How does an antibody hold a surface where greasy patches sit right beside acidic ones? The target is a type III secretion system chaperone from Pseudomonas chlororaphis, and the sequence shown may be only one domain of it. Its site offers L11, L17, V32 and I119 for burial, but D33, D34, D120 and E126 lie close by, so a binder must shed water from some side chains and answer charge with others.

The structures and binding effects here are all computed estimates, and only experiments could confirm them.

Target: MSITHSVLRQLSSQSGLPGLAFDDSGLCQLRVDDLKLALYDNHALNCLTLLCELPTLPAHAPDPSTHARLALTYQFKALHEDMPIIGLNSPSNTLVAMQHLPLTQLSIERLSQAIGALIDWSNNWESELAALESASDAPRPHSYV

Starting VH and VL: VH: DVQLQESGPSLVKPSQTLSLTCSVTGDSIYIKRWSWIRKFPGNRLEYMGYVFLGGDTYYNPSLKSRISITRDTSKNQYYLDLNSVTTEDTATYYCANLRRAYWGQGTLVTVSA VL: DIVLTQSPATLSVTPGNSVSLSCRASQSIGHNLHWYQQKSHESPRLLIKYVIYLESGIPSRFSGSGSGTDFTLSINSVETEDFGMYFCQQSLSYPYTFGGGTKLEIK

Predicted starting complex, target first:
Amino acid sequence: MSITHSVLRQLSSQSGLPGLAFDDSGLCQLRVDDLKLALYDNHALNCLTLLCELPTLPAHAPDPSTHARLALTYQFKALHEDMPIIGLNSPSNTLVAMQHLPLTQLSIERLSQAIGALIDWSNNWESELAALESASDAPRPHSYV
Amino acid sequence: DVQLQESGPSLVKPSQTLSLTCSVTGDSIYIKRWSWIRKFPGNRLEYMGYVFLGGDTYYNPSLKSRISITRDTSKNQYYLDLNSVTTEDTATYYCANLRRAYWGQGTLVTVSA
Amino acid sequence: DIVLTQSPATLSVTPGNSVSLSCRASQSIGHNLHWYQQKSHESPRLLIKYVIYLESGIPSRFSGSGSGTDFTLSINSVETEDFGMYFCQQSLSYPYTFGGGTKLEIK
């Protein structure tokens, strides 16, 4: 049994979610509250990759290009910090935070800390979106039909 | 639907350990931070701490080493233990998931001789 | 700890009138400010998250504004169901903290 499968089995036990397994694509999907997370058995990088869709706001959410500019601006702070990588998943038009966990450092404790950190990132993202909308004071110019 | 319900004794003597259980029901038990919050007489709310996956916890420094928060996934429950209580620990205790804004109904615990 | 100061402590209003409730933080918390309602013998109910985002099922007469250290909850045309306690809560850093509350009561 690989280290990634072993850690996934420990996660299943500790979370109370029986039967967590990687699918044929090497993905294991999770829900944490309202967040969509996934674990990816990343053979190309010899790591376990943790993925999290960044939340979008319910009503009045800005278009994705606005969110992308915020994400790129925020990501530049990673020059000096170990932060998740933010990418755009084009098919779903969603921003995704990604964290690689090297197999040499992988444990259930490390994974638990990484999941917690990624949840905190999604909270920070939500706060930044609110700040962006509050600074506008007025509805953004846009064409909806 | 996820529902939270606190249970435990309503009266505890000074210097004893206050022990509460939060029972979680519903079909959405996932990886979550499970918190305890208390409301003192006079409407002051205090965040006590959380338990998370892998035994990761946070405790309010105001409670120092008196507090322990644990969970049992097989019973779908998590627990508060507060050691060496005094009358100042008299409060209504809530279990909560703050991200989802789920709160229990609260249970009043009175600490008196 | 980040201290949240709510004012006024009590606000008496005739139904149909509008009110504003204040929350001030001891340091900048950005937009990490949330509003709760608590009626007698009930648990807290989230109204607004991150200053401006109305929770699902909350009437549109509720709104929030502010940033940094000064925040306001507004209720347009107060209804009888709105009476109760209102708390602000910060989520910038642990321990999370709550304001002392504002009691909204019928005049």
């Amino acid at each position: 049994m690989s280290i990634t499968h072993s850690v996934l089995r420990q996660l299943s036990s500790q979370s109370g979610l029986p039967g967590l397994a990687f699918d044929d694509s090497g993905l294991c999907q999770l829900r944490v509250d309202d967040l969509k997370l996934a674990l990816y058995d990343n053979h190309a990088l010899n790591c376990l990759t943790l993925l999290c869709e960044l939340p979008t706001l319910p009503a009045h959410a800005p278009d994705p290009s606005t969110h992308a500019r915020l994400a790129l601006t925020y990501q530049f702070k990673a020059l000096h910090e170990d932060m998740p990588i933010i990418g755009l998943n084009s098919p779903s038009n969603t921003l995704v935070a990604m964290q690689h966990l090297p197999l040499t450092q992988l444990s259930i404790e490390r994974l638990s800390q990484a999941i917690g950190a990624l949840i905190d990132w999604s909270n920070n993202w939500e706060s930044e979106l609110a700040a962006l909308e509050s600074a506008s004071d007025a509805p953004r110019p846009h064409s909806y039909v | 639907d996820v529902q939270l319900q606190e249970s435990g004794p309503s009266l505890v003597k000074p210097s004893q350990t206050l022990s509460l259980t939060c029972s979680v029901t519903g079909d959405s038990i996932y990886i979550k931070r499970w918190s305890w919050i208390r409301k003192f007489p006079g409407n002051r709310l205090e965040y006590m701490g959380y338990v998370f996956l892998g035994g990761d916890t946070y405790y309010n420094p105001s409670l120092k080493s008196r507090i322990s928060i644990t969970r049992d996934t097989s019973k779908n429950q998590y627990y508060l233990d507060l050691n060496s209580v005094t009358t100042e620990d008299t409060a209504t205790y809530y279990c909560a998931n703050l991200r989802r804004a789920y709160w229990g109904q609260g249970t009043l615990v009175t600490v008196s001789a | 700890d980040i201290v949240l100061t709510q004012s006024p402590a009590t606000l008496s209003v005739t139904p149909g009138n509008s009110v504003s409730l204040s929350c001030r933080a001891s340091q900048s918390i950005g937009h990490n400010l949330h509003w709760y309602q608590q009626k007698s013998h009930e648990s807290p109910r989230l109204l607004i998250k991150y200053v401006i985002y109305l929770e699902s099922g909350i009437p549109s007469r509720f709104s929030g504004s502010g940033s940094g250290t000064d925040f306001t909850l507004s209720i347009n045309s107060v209804e009888t169901e709105d009476f109760g306690m209102y708390f602000c809560q910060q989520s910038l850093s642990y321990p999370y903290t709550f304001g002392g509350g504002t009691k909204l009561e019928i005049k």

Residues are numbered sequentially along each chain shown. In the starting model, VH covers the strands and loops around V32 and D33, with R33 in a salt bridge to target D120, while VL sits against the helix around A130. Each mutant below is made from the best design so far and compared with it.

### VH L53S with VL Y53H

Would one anticipate the mutant carrying VH L53S and VL Y53H to bind the target less well than the starting design? Yes, far weaker binding is predicted, and the start stands. VH L53, in CDR-H2, packs on target L11, Q14, S15 and S112. VL Y53, in CDR-L2, packs on L57, A130 and E133 and hydrogen-bonds to E133 and to the backbone of L129 and A130. Neither new side chain settles into a reliable modelled position. Both replacements are smaller, which may cost packing, but the pair cannot be separated.

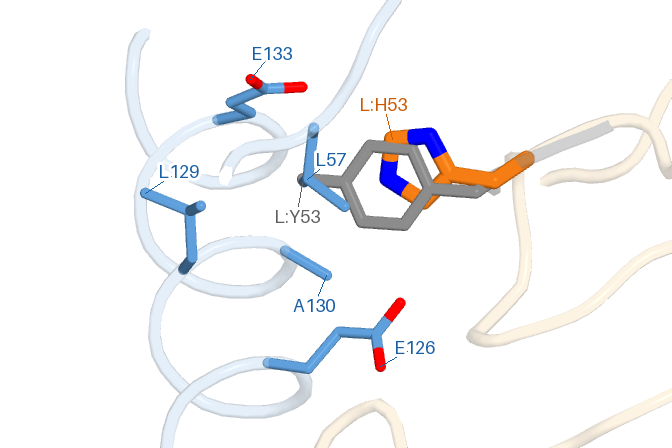
VL Y53H, with the old side chain gray, the new one orange and target residues L57, E126, L129, A130 and E133 blue. Here and below, any dashes link polar atoms that lie close in one sampled model; some don't hold up in repeat predictions, and the text doesn't count them.

### VH I31F

Does I31F in CDR-H1 of VH do anything to binding at all? Yes, it is predicted to strengthen it, and F31 is carried forward. I31 packs on target S15 and V32. F31 reaches L11, S15, L17, L30 and V32, and its backbone pairs with that of D33. The larger aromatic ring probably buries more of this greasy patch.

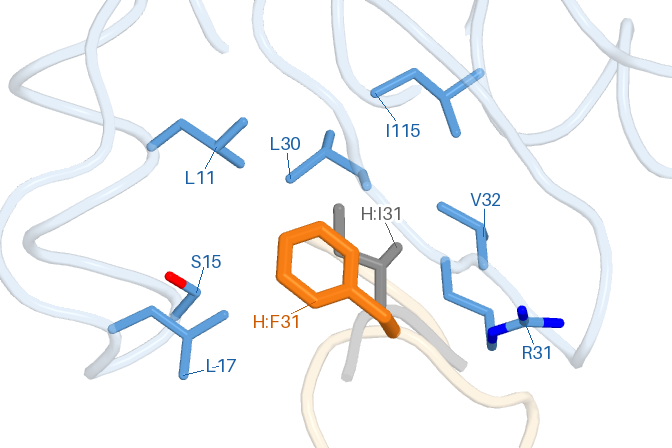
VH I31F beside target residues L11, S15, L17, L30, R31, V32 and I115.

### VH K32D with VH R33I

Do K32D and R33I, neighbours in CDR-H1 of VH, strengthen the predicted binding of the binder to the target? No, binding is expected to be far weaker, and both are dropped. K32 only grazes target D33 and D34, whereas R33 forms a salt bridge with D120. The modelled pose of the new pair is too uncertain to read. Losing two positive charges beside three aspartates is a plausible cause, though the blame cannot be divided.

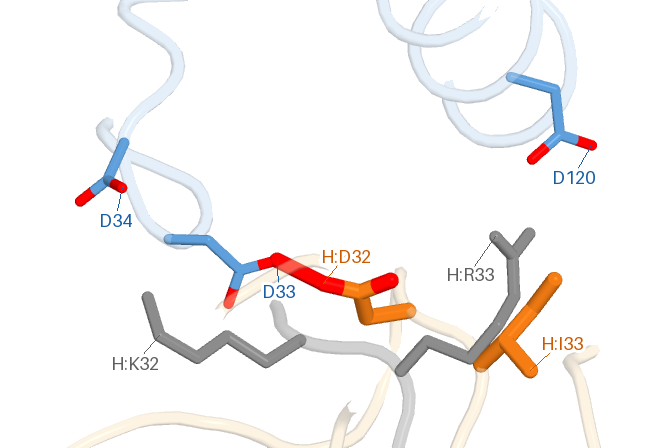
VH K32D and R33I near target residues D33, D34 and D120.

### VH L53K with VH G54E

Do L53K and G54E, side by side in CDR-H2 of VH, compromise predicted binding relative to the best design so far? Yes, severely, so neither is kept. L53 now packs on target I115, and the backbone of G54 hydrogen-bonds to S112. With the charged pair, the model gives no dependable placement for either residue. Charge is a poor substitute for a greasy side chain against I115, which may be part of the trouble.

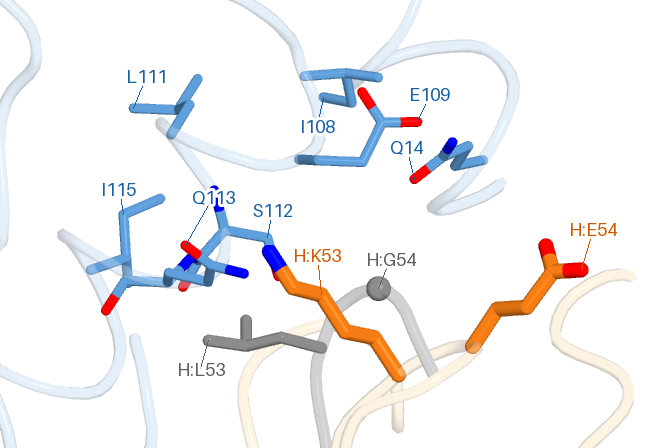
VH L53K and G54E, laid onto the earlier design's pose, with target residues Q14, I108, E109, L111, S112, Q113 and I115.

### VH F31D

Would one anticipate the F31D mutant of VH to bind the target less well than the best design so far? Yes, much weaker binding is predicted, and F31 remains. D31 keeps the backbone pairing with target D33 but loses every packing contact F31 makes with L11, S15, L17, L30 and V32. A small, negatively charged side chain is likely to suit neither the greasy patch nor the nearby D33.

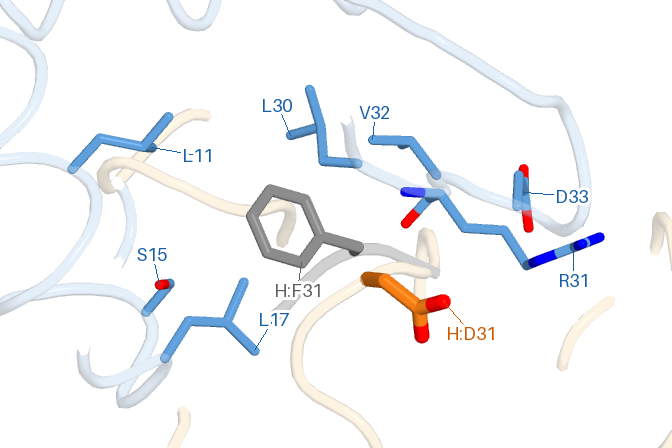
VH F31D beside target residues L11, S15, L17, L30, R31, V32 and D33.

### VH Y30H with VH K32H

Do Y30H and K32H, both in CDR-H1 of VH, do anything to binding at all? Yes, together they are predicted to weaken it, and they are not kept. Y30 packs on target L11, Q14 and S15 and hydrogen-bonds to Q14; H30 gives up L11 and Q14 for G16 and L17. H32 actually gains packing on V32 and hydrogen bonds to D33. Meanwhile F31 loses its backbone pairing with D33. The losses may outweigh the gains, but the pair hides which replacement matters.

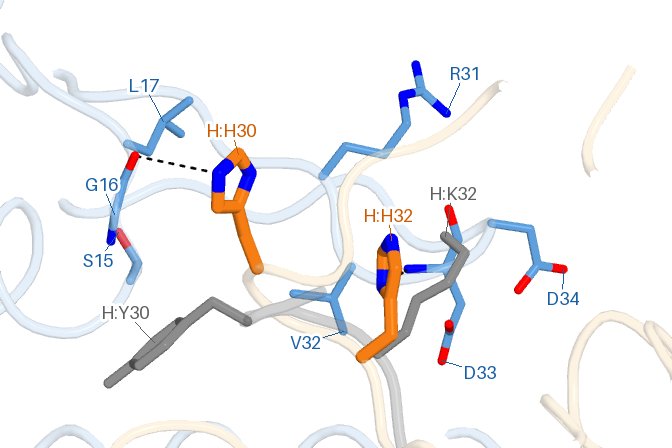
VH Y30H and K32H near target residues S15, G16, L17, R31, V32, D33 and D34.

### VH K32N with VL H31F

Do K32N in VH and H31F in CDR-L1 of VL strengthen predicted binding? No, binding is expected to be far weaker, and the best design so far stands. N32 gains a hydrogen bond to target D33 where K32 had only light contact. VL F31 still packs on A130, A131 and S134, but lacks the hydrogen bond H31 makes to S134. Elsewhere, VH F31 loses S15 and its pairing with D33, and VH D27 comes close to D33, where like charges should repel. No single cause can be isolated.

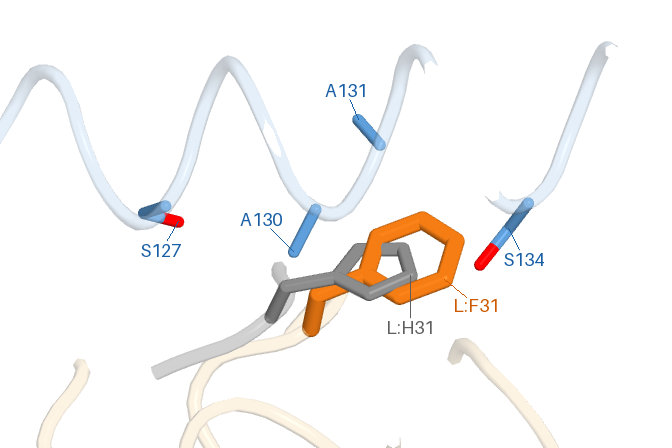
VL H31F against target residues S127, A130, A131 and S134.

### VH D56N with VL E55M

Do D56N in CDR-H2 of VH and E55M in CDR-L2 of VL compromise predicted binding relative to the best design so far? No, the pair is predicted to be an improvement, and both are carried forward. The contacts explain little: position 56 merely brushes target S112 before and after, and VL position 55 has no steady contact either way. Both replacements remove a negative charge, which may ease the approach to an acidic surface.

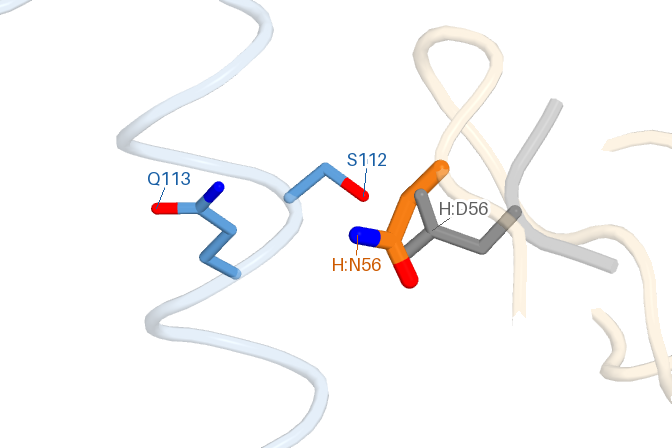
VH D56N near target residues S112 and Q113.

### VH K32F with VL N32K

Would one anticipate the mutant with K32F in VH and N32K in CDR-L1 of VL to bind the target less well than the best design so far? Yes, far weaker binding is predicted, and both are set aside. In the current model, VH K32 forms a salt bridge with target D34; F32 packs on V32 and D33 but cannot. VL N32 hydrogen-bonds to S127, while K32 turns to N124. The lost charge pairing may matter, though the two replacements are not separated.

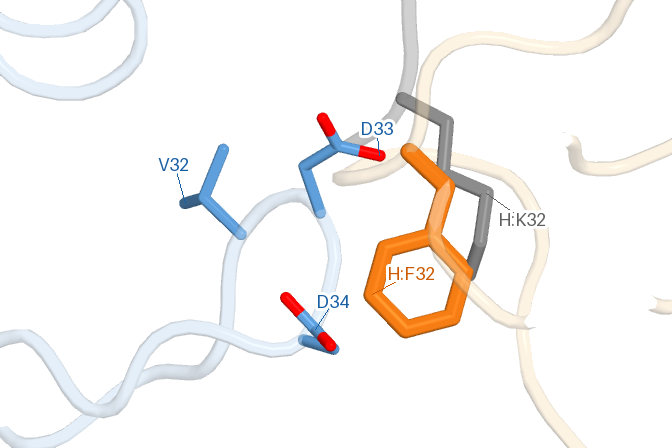
VH K32F beside target residues V32, D33 and D34.

### VL H31N with VL Y50H

Do H31N in CDR-L1 and Y50H in CDR-L2 of VL do anything to binding at all? Yes, together they are predicted to weaken it, so both revert. H31 packs on target S127, A130 and A131 and hydrogen-bonds to S134; N31 keeps only packing on A130 and S134. Y50 loses its hydrogen bonds to E126 and the backbone of N123. The whole pose shifts, so smaller side chains are only a partial, tentative explanation.

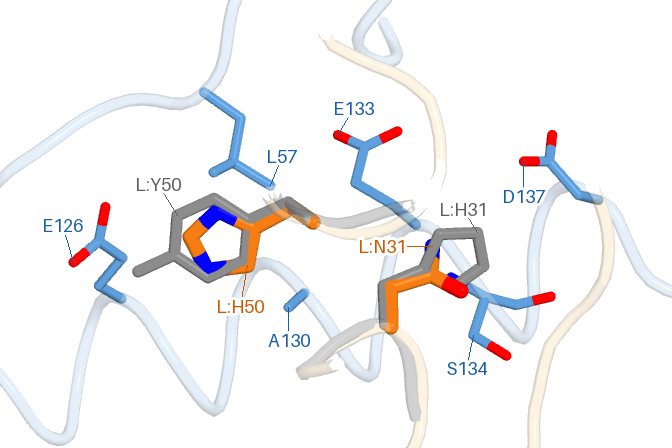
VL H31N and Y50H, with the old binder laid onto the new pose, near target residues L57, E126, A130, E133, S134 and D137.

### VH Y30T

Does Y30T in CDR-H1 of VH strengthen the predicted binding of the binder to the target? No, binding is expected to get weaker, and Y30 stays. T30 hydrogen-bonds to the backbone of target S15 and packs on it, but abandons L11 and Q14. Threonine lacks the aromatic ring, so reduced packing is the likely cost.

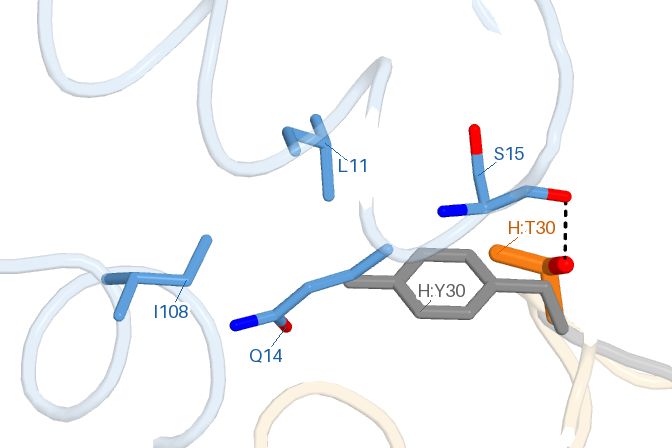
VH Y30T near target residues L11, Q14, S15 and I108.

### VH K32R with VL Y50N

Do K32R in VH and Y50N in VL compromise predicted binding relative to the best design so far? No, the mutant is predicted to bind better, and both replacements are kept. VH R32 forms salt bridges with both target D33 and D34, where K32 has only D34. VL N50 scarcely contacts the target, giving up the bonds of Y50, while VL K49 gains a salt bridge with E126. Better charge pairing may account for the gain, but the share of each replacement is unknown.

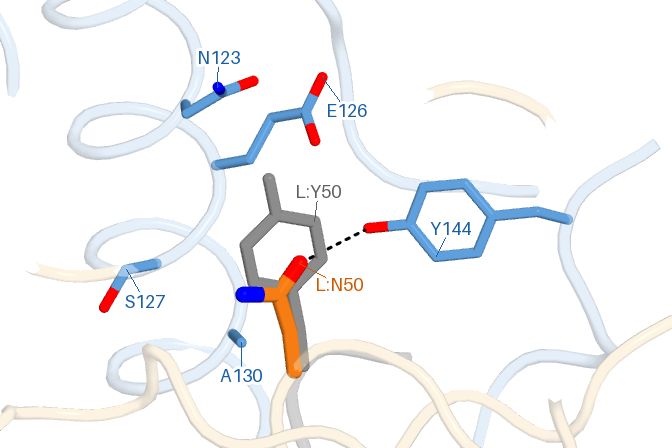
VL Y50N near target residues N123, E126, S127, A130 and Y144.

### VH R33I with VL Y53F

Would one anticipate the mutant with R33I in VH and Y53F in VL to bind the target less well than the best design so far? Yes, far weaker binding is predicted, and neither is kept. R33 has a salt bridge with target D120 and a hydrogen bond to the backbone of G116; I33 packs on I119 instead. VL F53 still packs on A130 and swaps P58 for L57. Losing the charge pairing with D120 is the more visible change, yet the pair leaves some doubt.

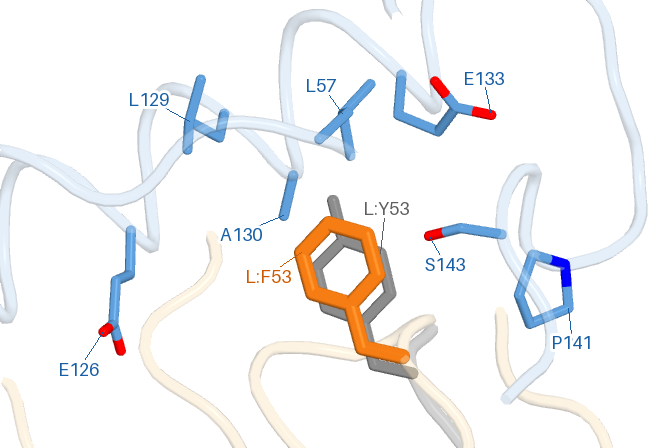
VL Y53F near target residues L57, E126, L129, A130, E133, P141 and S143.

### VH N56V with VL S56K

Do N56V in CDR-H2 of VH and S56K in VL do anything to binding at all? Not really; the prediction is about neutral, and the best design so far is left unchanged. V56 packs on target S112 and Q113, which N56 only brushes, and VL K56 lightly meets S143 and V145. These modest contacts bring no clear predicted benefit.

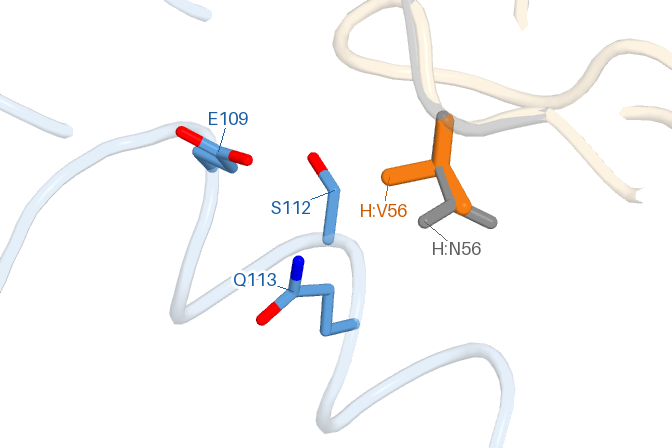
VH N56V near target residues E109, S112 and Q113.

### VH F52L

Does F52L in CDR-H2 of VH strengthen predicted binding? No, binding is expected to get weaker, and F52 stays. F52 packs on target V32, I115, G116 and I119; L52 keeps only G116 and I119. The pose also shifts, with R32 losing its salt bridge to D34 and R33 its bond to the backbone of G116. The smaller, non-aromatic side chain probably fills this patch less well.

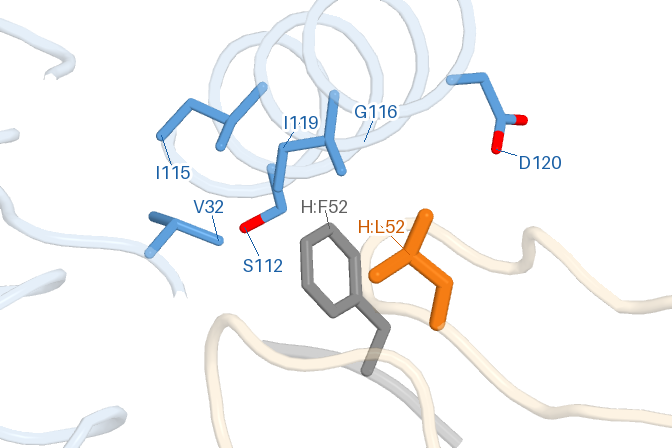
VH F52L near target residues V32, S112, I115, G116, I119 and D120.

### VH L53R

Does L53R in CDR-H2 of VH compromise predicted binding relative to the best design so far? Yes, badly, so L53 is retained. L53 packs on target V32 and S112, and its backbone hydrogen-bonds to S112. R53 has no trustworthy modelled position. A long, charged side chain is likely to be unwelcome where a greasy one is buried.

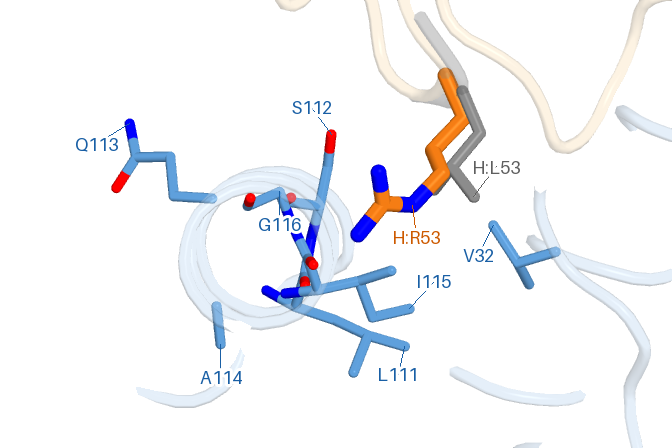
VH L53R, laid onto the earlier design's pose, with target residues V32, L111, S112, Q113, A114, I115 and G116.

### VH F31I with VL K49P

Would one anticipate the mutant with F31I in VH and K49P in the VL framework to bind the target less well than the best design so far? Yes, much weaker binding is predicted, and both are rejected. I31 only skims target R31 and V32, losing the broad packing of F31 and its backbone pairing with D33. VL P49 loses the salt bridge of K49 with E126. Lost packing and lost charge pairing could both contribute.

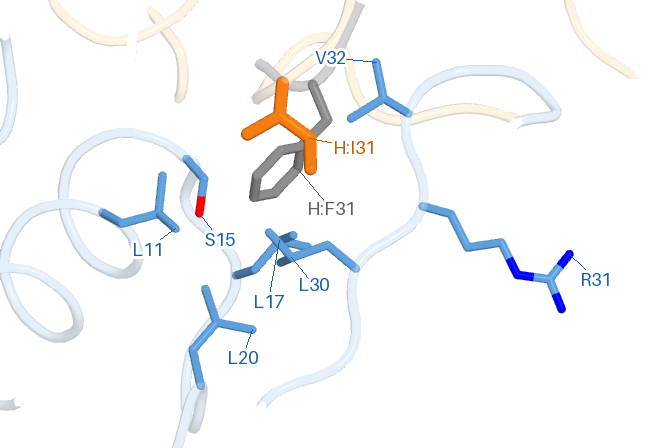
VH F31I near target residues L11, S15, L17, L20, L30, R31 and V32.

### The final design and its lessons

The overall best design carries I31F, K32R and D56N in VH, and Y50N and E55M in VL. It is predicted to bind far better than the start.

Final VH and VL: VH: DVQLQESGPSLVKPSQTLSLTCSVTGDSIYFRRWSWIRKFPGNRLEYMGYVFLGGNTYYNPSLKSRISITRDTSKNQYYLDLNSVTTEDTATYYCANLRRAYWGQGTLVTVSA VL: DIVLTQSPATLSVTPGNSVSLSCRASQSIGHNLHWYQQKSHESPRLLIKNVIYLMSGIPSRFSGSGSGTDFTLSINSVETEDFGMYFCQQSLSYPYTFGGGTKLEIK

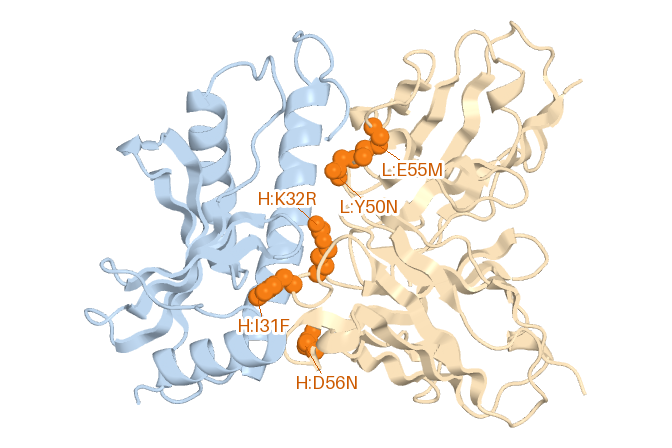
The whole final complex, with the target pale blue, the binder pale orange and the side chains that differ from the start shown as orange spheres.

What does this target want from a binder? The predictions favor a greasy, largely aromatic VH surface flanked by positive charge. At VH 31, phenylalanine is preferred over isoleucine and aspartate. At VH 52, phenylalanine is favored over leucine, and at VH 30, tyrosine over threonine. VH 53 should stay leucine: arginine alone is predicted to be very damaging, and serine and lysine fail in pairs.

Beside them, VH 33 favors arginine, facing D120; isoleucine fails twice, though always with a partner. VH 32 appears to want a positive charge facing D33 and D34, with arginine appearing in an improved pair and aspartate, asparagine, histidine and phenylalanine only in weakened ones.

In VL, H31, N32, K49 and Y53 are best left alone, although their replacements were tested only in pairs. VL 50 is unresolved: asparagine arrives with a gain, histidine with a loss. VH 56 looks tolerant. Above all, the predictions advise against putting charge or small polar groups into the greasy patch, and against removing positive charge that faces the target's acids.